The starting design was a nanobody of 116 residues, modelled against a transglutaminase-like superfamily protein from the Bacteroidota/Chlorobiota group. It sat with its CDR3 loop along a target helix, while CDR2 and part of the framework met the surface alongside.

Target sequence: MKVLPNFTIEAKGNISEEFLKRSILSFHQATSYIQNLVYGRNSNKDDLTTVLTDNRGTCSTKHAILNQLAIEHEMNDIKLMLGIFKMNAINTPITASTLSKNHLEYIPEAHTYLKHKDNYFDFTRRNSSPNNFLNDLLFETEIQASEINQGKIQIHKTFLVDWLNKNTDINYSLNDLWEIREQCIRDLSQ

Starting nanobody sequence: QVQLQESGGGLVQAGGSLRLSCVASGRAVSEISIVWFRQAPGKERKFVAAIEGDSIRYAESVKGRFTISRDNAKNTVHLQMNSLKPEDTAVYYCHSLDFTTFEPYWGKGTQVTVSS

Computed backbone of the complex, before any changes:
Amino acid sequence: MKVLPNFTIEAKGNISEEFLKRSILSFHQATSYIQNLVYGRNSNKDDLTTVLTDNRGTCSTKHAILNQLAIEHEMNDIKLMLGIFKMNAINTPITASTLSKNHLEYIPEAHTYLKHKDNYFDFTRRNSSPNNFLNDLLFETEIQASEINQGKIQIHKTFLVDWLNKNTDINYSLNDLWEIREQCIRDLSQ
Amino acid sequence: QVQLQESGGGLVQAGGSLRLSCVASGRAVSEISIVWFRQAPGKERKFVAAIEGDSIRYAESVKGRFTISRDNAKNTVHLQMNSLKPEDTAVYYCHSLDFTTFEPYWGKGTQVTVSS
């Protein structure tokens, strides 16, 4: 069965207490609540409780707060993952114009999600599914919640440097490619 | 849209009992979760007890002293509070979070004061 463990939330830490204050009493209630939050930057990526106090989060902070909730309950086999996937016009149609204008079939894009055993879970948005990226996955690694800011960017850019070196037909510098990537992200925020 | 109204608070001596009620309208109490919180002056709101379907939970500080129950016919959740202590003094709120709309609903609260 493709479901995360559904443990009862107890007052076992700061993250757990913030969920309890909102009558969120089980992990499945927590994943449902987080998935429904508005997508956007919460005020402090280093304080994951701001996902709840601001009622918003990104793929990184939404999955990090759920990962920390699980860790507070000793559910350490629910892993916080960073994946790099081929972001293209098929899996991410809004990017089609920017990719075409810049002569790119895809850009390797970083995405944060949860993994338990061999099953994938994506609580970024109401309509999010692991199927949106899994067939195009290039690389994945487990990260800690402390790595979702600078660590994620470093892993992403390191991958892009290696990718540019292996794809010599692509004549962009890392900085140019990053700007094209930033435009794609802005397109997604329409 | 859910509306919640608490009642049953008051002043009681330590060791005494009170029964709180949370009357719901707009949704059946059998279809939603009802959670009791309490807030002492100058303190954060704290979880007390919850009922959702057949699942019942209590905060450790009230286990064995408080009992939550549901009366579907009156669309009411009760919190029976026995062996009350001065530390139980607070405004008690009932709350429901609708996991289809994600809208929180709070009652206005009922004061419980336990004198030594």

Residues are numbered sequentially along each chain, not by an antibody scheme. All structures and effects on binding described here were computed, and none was measured in a laboratory.

In CDR3, the binder's Leu97, Phe99 and Phe102 covered a patch formed by the target's Ile24, Gln29, Ser32, Tyr33 and Asn36. The target's Ser23, in a loop, accepted the close approach of three binder residues: His95 hydrogen-bonded to it, and Val35 and Phe37 rested against it. From CDR2, Glu52 formed a hydrogen bond with the target's Gln29, and Arg57 reached its Glu10. Framework Glu44 paired with the target's Lys21. Each step altered the best design so far, called the reference.

Step 1 combined Leu97Gln and Phe99His in CDR3. Predicted binding by this variant trailed that of the reference by a wide margin. Leu97 had lain against the target's Ile24 and Tyr33, and Phe99 against Ile24 and Gln29, whereas the variant found no reliable placement. Making both side chains polar may have removed too much hydrophobic cover from Ile24, although their separate effects could not be distinguished.

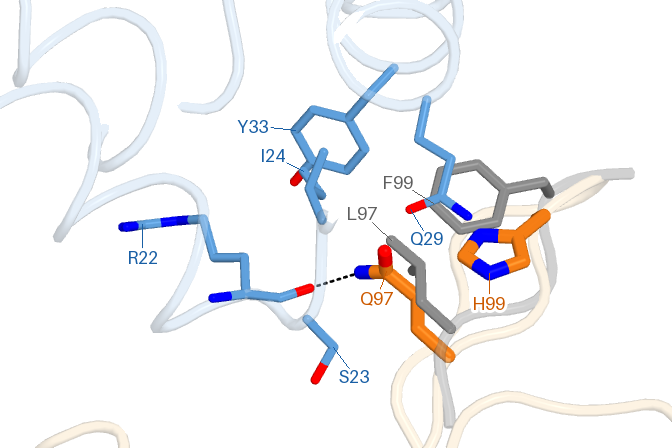
Leu97Gln and Phe99His near the target's Ile24, Gln29 and Tyr33, with old side chains in gray, new ones in orange and target residues in blue. Only one of the repeated predictions is pictured each time, with dashes for its possible hydrogen bonds; the text counts only contacts that most of the models share.

Step 2 introduced Ile32Leu in CDR1 and Glu52Gln in CDR2. Carrying these, the nanobody was predicted to be a weaker binder than the reference. Ile32 had made no lasting contact with the target, while Glu52 had hydrogen-bonded to its Gln29. The variant's position was uncertain, and suspicion fell more naturally on the residue that had touched the target.

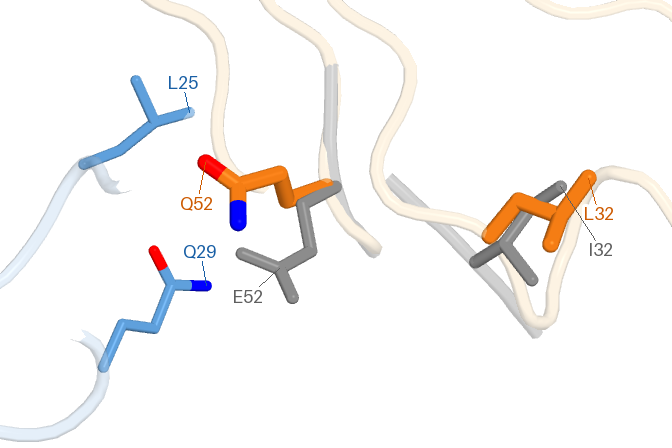
Ile32Leu and Glu52Gln overlaid on the reference pose, with the target's Leu25 and Gln29.

Step 3 made Glu52Gln alone. Computed binding after this substitution was much weaker. The contact with the target's Gln29 gave way to a complex that could not be modelled with confidence. Glutamine is nearly the same size as glutamate but uncharged, which suggested that the carboxylate, a stronger hydrogen-bond acceptor, was the better partner for the Gln29 amide.

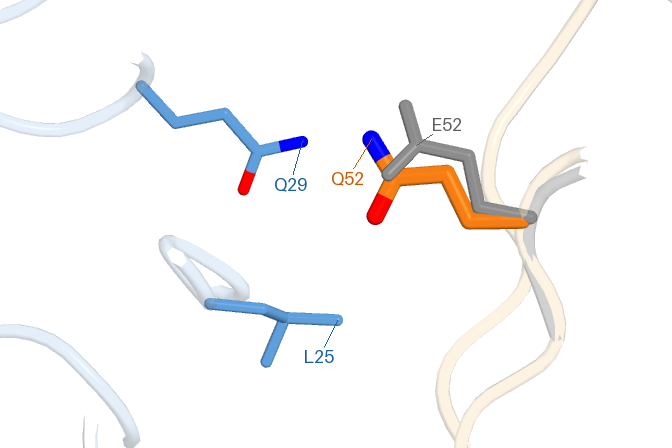
Glu52Gln overlaid on the reference pose, beside the target's Leu25 and Gln29.

In step 4, Phe99Gln was made in CDR3, and predicted binding to the target went down sharply. The phenyl ring had rested on the target's Ile24 and Gln29; with glutamine, no dependable arrangement emerged. A flexible amide can form hydrogen bonds, but it may have been a poor replacement for the flat, rigid surface of a ring.

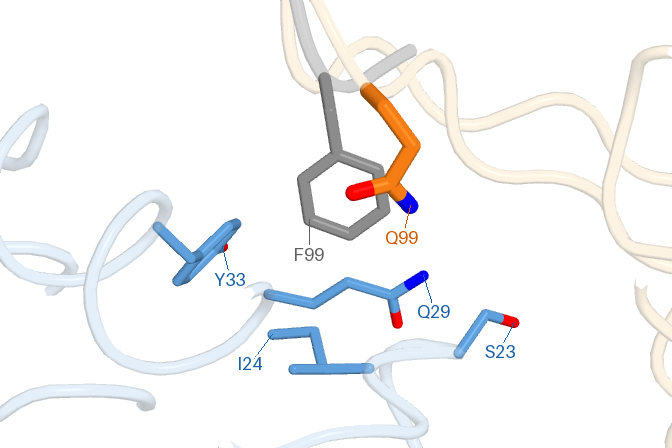
Phe99Gln among the target's Ser23, Ile24, Gln29 and Tyr33.

Step 5 introduced Phe102Asn, also in CDR3. In this variant, the binder's modelled hold on the target was stronger. Phe102 had simply leaned on the helix at Ser32, Tyr33 and Asn36. Asparagine stayed against the target's Tyr33 and added hydrogen bonds to that residue's backbone and to Asn36, while the backbone of the binder's Phe99 also gained a bond to Asn36. The small amide apparently satisfied polar groups that the phenyl ring could only cover. This variant became the reference.

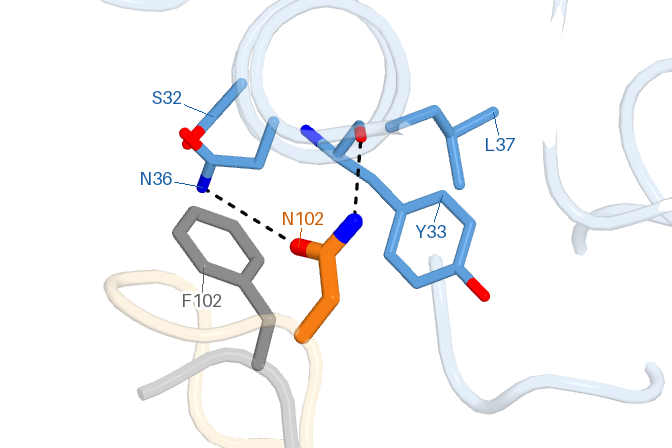
Phe102Asn beside the target's Ser32, Tyr33, Asn36 and Leu37.

Step 6 paired Phe99His with Pro104Asp in CDR3. Predicted binding by the pair surpassed that of the reference. His99 gave up phenylalanine's contact with the target's Ile24 and the backbone bond to Asn36, but kept a backbone bond to Ser32 and now both rested on Gln29 and hydrogen-bonded to it. The binder's Leu97 gained a contact with the target's Ser23. Position 104 had no persistent target contact as either proline or aspartate.

Histidine offers a ring and hydrogen bonding together, which may explain why it was accommodated where glutamine had not been. The gain could not be assigned to it alone, however. The contrast with step 1 pointed toward Leu97Gln as the harmful change there, though the surrounding sequence also differed. Both new substitutions were carried forward.

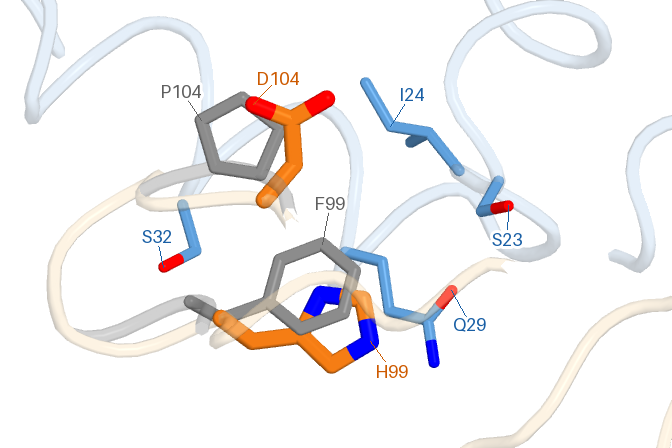
Phe99His and Pro104Asp, with the target's Ser23, Ile24, Gln29 and Ser32.

Step 7 introduced Val35Met in CDR1. With methionine, the nanobody was expected to be a far weaker binder than the reference. Valine had fitted against the target's Ser23, and the variant had no well-defined position on the target. Since both side chains are hydrophobic, shape was the likelier cause: the longer methionine may have crowded a closely approaching loop.

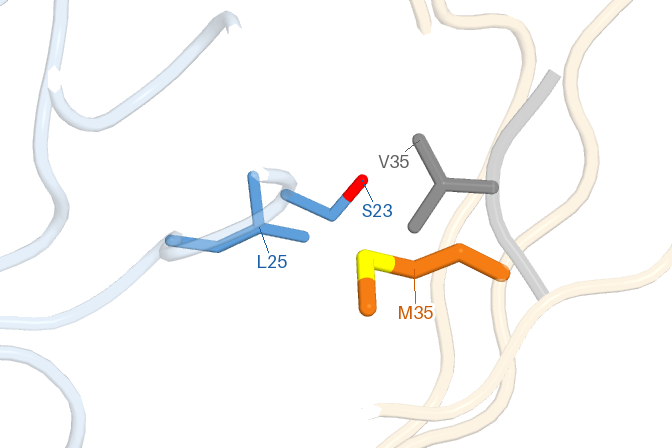
Val35Met next to the target's Ser23 and Leu25.

Step 8 combined Val35Arg with Thr101Asp in CDR3. Modelled binding after these substitutions was much weaker. Besides the contact of Val35 with the target's Ser23, the reference had Thr101 just grazing the target's Asn36 and Arg126. The variant could not be placed reliably. Arginine, long and charged, fitted the idea that position 35 had little room, but a contribution from Asp101 could not be excluded.

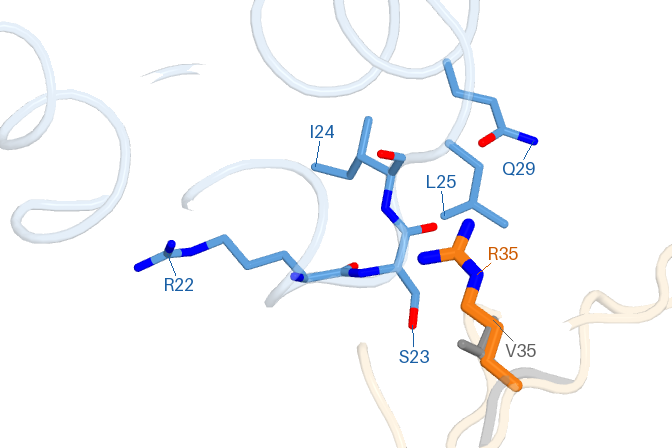
Val35Arg overlaid on the reference pose, near the target's Arg22, Ser23, Ile24, Leu25 and Gln29.

When Gly53Asp was made in CDR2 in step 9, predicted binding stayed about where it was. Neither glycine nor aspartate held a contact with the target, so the added charge had no evident partner despite adjoining the binder's Glu52. The substitution was not retained.

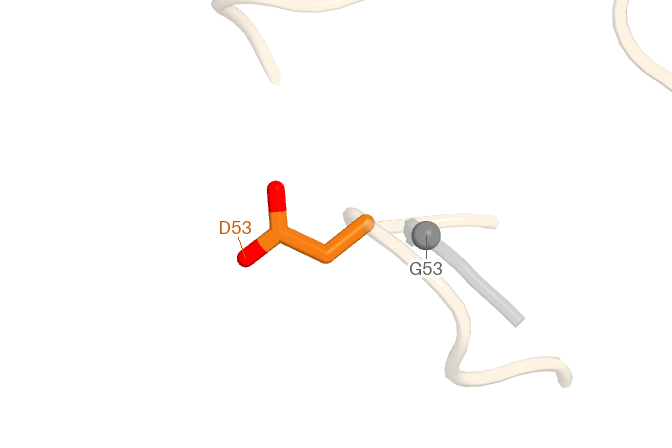
Gly53Asp, with no target residue close enough to be drawn.

Step 10 introduced Ser55Gly in the same loop. The binder's computed hold on the target was essentially unchanged. This position stayed clear of the target before and after, so removing the hydroxyl group cost no interface contact. The reference kept its serine.

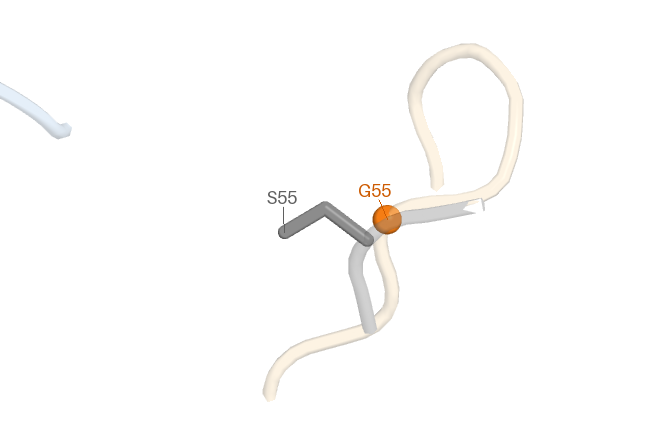
Ser55Gly, with no target residue within drawing range.

Step 11 combined His95Tyr and Asn102Ile in CDR3. Predicted binding by this variant fell far short of that of the reference. His95 had hydrogen-bonded to the target's Ser23, and Asn102 to Asn36 and the backbone of Tyr33; no trustworthy pose remained. The larger tyrosine might not have fitted beside Ser23, and an isoleucine side chain cannot form hydrogen bonds. Either change, or both, could have been responsible.

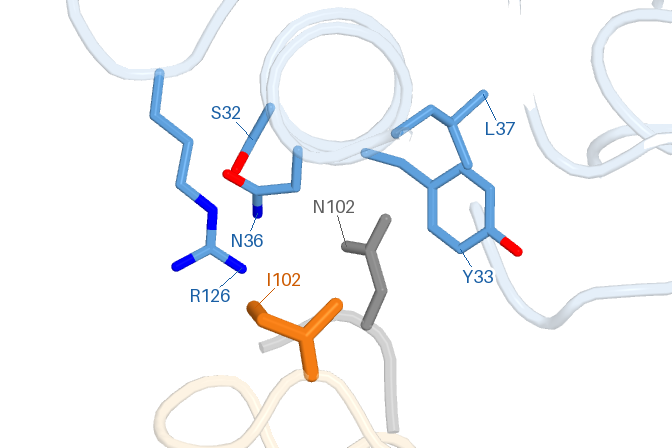
Asn102Ile overlaid on the reference pose, with the target's Ser32, Tyr33, Asn36, Leu37 and Arg126.

Step 12 introduced Arg57Tyr in CDR2. Carrying tyrosine, the nanobody was predicted to bind less well than the reference. Arginine had rested on the target's Thr8, formed a salt bridge with Glu10 and hydrogen-bonded to the backbones of Ile9 and Leu25. Tyrosine lay against Thr8 and Leu25 but made none of those polar interactions, and its packing apparently did not compensate.

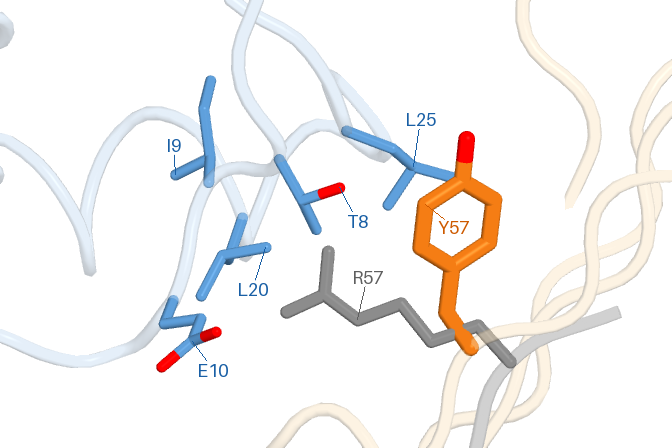
Arg57Tyr among the target's Thr8, Ile9, Glu10, Leu20 and Leu25.

Step 13 paired Arg57Lys with Thr100Pro in CDR3. Expected binding after these substitutions was weaker. Lysine preserved the salt bridge with the target's Glu10 but lost the Thr8 contact and both backbone bonds. Pro100 kept the backbone hydrogen bond that threonine had made to the target's Asn36. Although proline might have strained the loop, the lost contacts suggested that charge alone was insufficient at position 57, where arginine's broad guanidinium group could reach several acceptors at once.

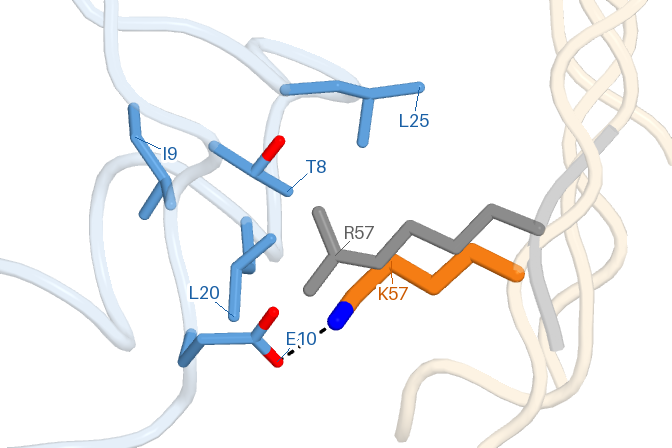
Arg57Lys among the target's Thr8, Ile9, Glu10, Leu20 and Leu25.

In step 14, Leu97Phe and Asn102Leu were made in CDR3, and modelled binding went down steeply. Leu97 had nestled against the target's Ser23, Ile24 and Tyr33, and Asn102 had hydrogen-bonded to Tyr33 and Asn36. The variant adopted no convincing position. Phenylalanine may have been too bulky at 97, and leucine lacked the amide at 102. The starting design had bound in the model with a nonpolar residue at 102, however, so loss of the amide alone was an incomplete explanation.

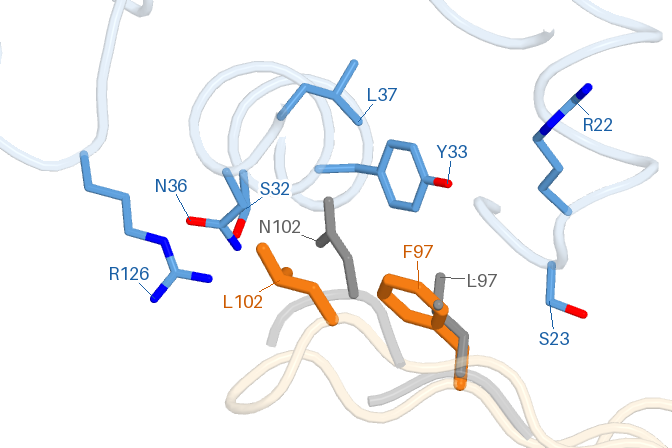
Leu97Phe and Asn102Leu overlaid on the reference pose, near the target's Ser23, Tyr33 and Asn36.

Step 15 combined Ile32Leu in CDR1 with Thr100Ala in CDR3. In this variant, the binder's predicted hold on the target was stronger. Leu32, like isoleucine, made no sustained target contact, and Ala100 kept the backbone hydrogen bond to the target's Asn36. The contacts therefore did not explain the gain, nor could either substitution be credited separately. Both were retained.

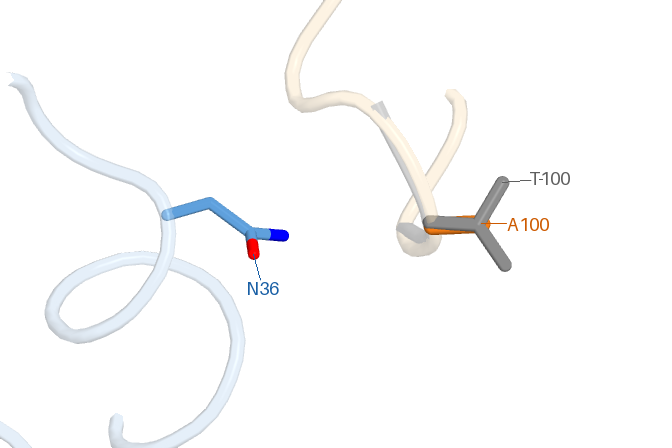
Thr100Ala beside the target's Asn36.

This variant was the best design overall, with a confidently modelled interface and much stronger predicted binding than the starting nanobody. It carried Ile32Leu, Phe99His, Thr100Ala, Phe102Asn and Pro104Asp.

Final nanobody sequence: QVQLQESGGGLVQAGGSLRLSCVASGRAVSELSIVWFRQAPGKERKFVAAIEGDSIRYAESVKGRFTISRDNAKNTVHLQMNSLKPEDTAVYYCHSLDHATNEDYWGKGTQVTVSS

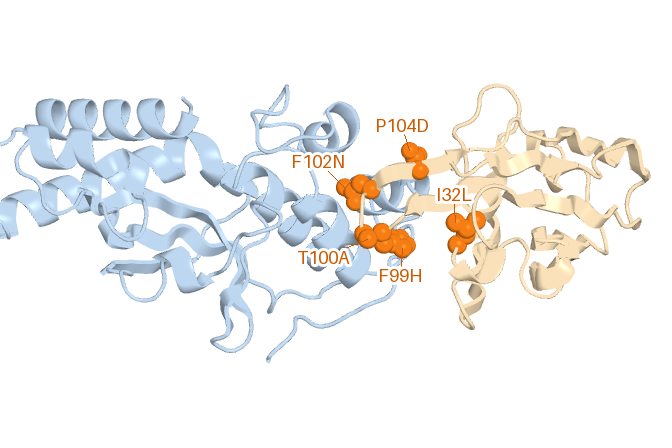
The final complex, with the target in pale blue, the binder in pale orange and side chains that differ from the start as orange spheres.

Against this target, the predictions favored a compact hydrophobic center bordered by well-matched polar groups. Around the target's Ser23 and Ile24, they favored the binder's small Val35, hydrogen-bonding His95 and aliphatic Leu97. Along the helix, they favored Glu52 and a ring at 99, histidine in the best design, facing Gln29, with Asn102 bonding to Tyr33 and Asn36. The target's Glu10 and nearby backbone were best served by Arg57. In the final model the framework also contributed, though it was never varied: Phe37 and Phe47 lay against the target's Leu20 and Leu25, respectively, and Glu44 and Lys46 paired with its Lys21 and Glu17.

The predictions argued against lengthening the side chain at binder position 35, neutralizing 52, replacing arginine at 57 or putting glutamine at 99. On the less certain evidence of paired substitutions, they also discouraged tyrosine at 95, polar or bulkier residues at 97, and aliphatic residues at 102. Positions 53 and 55 tolerated the changes tried but offered no predicted gain.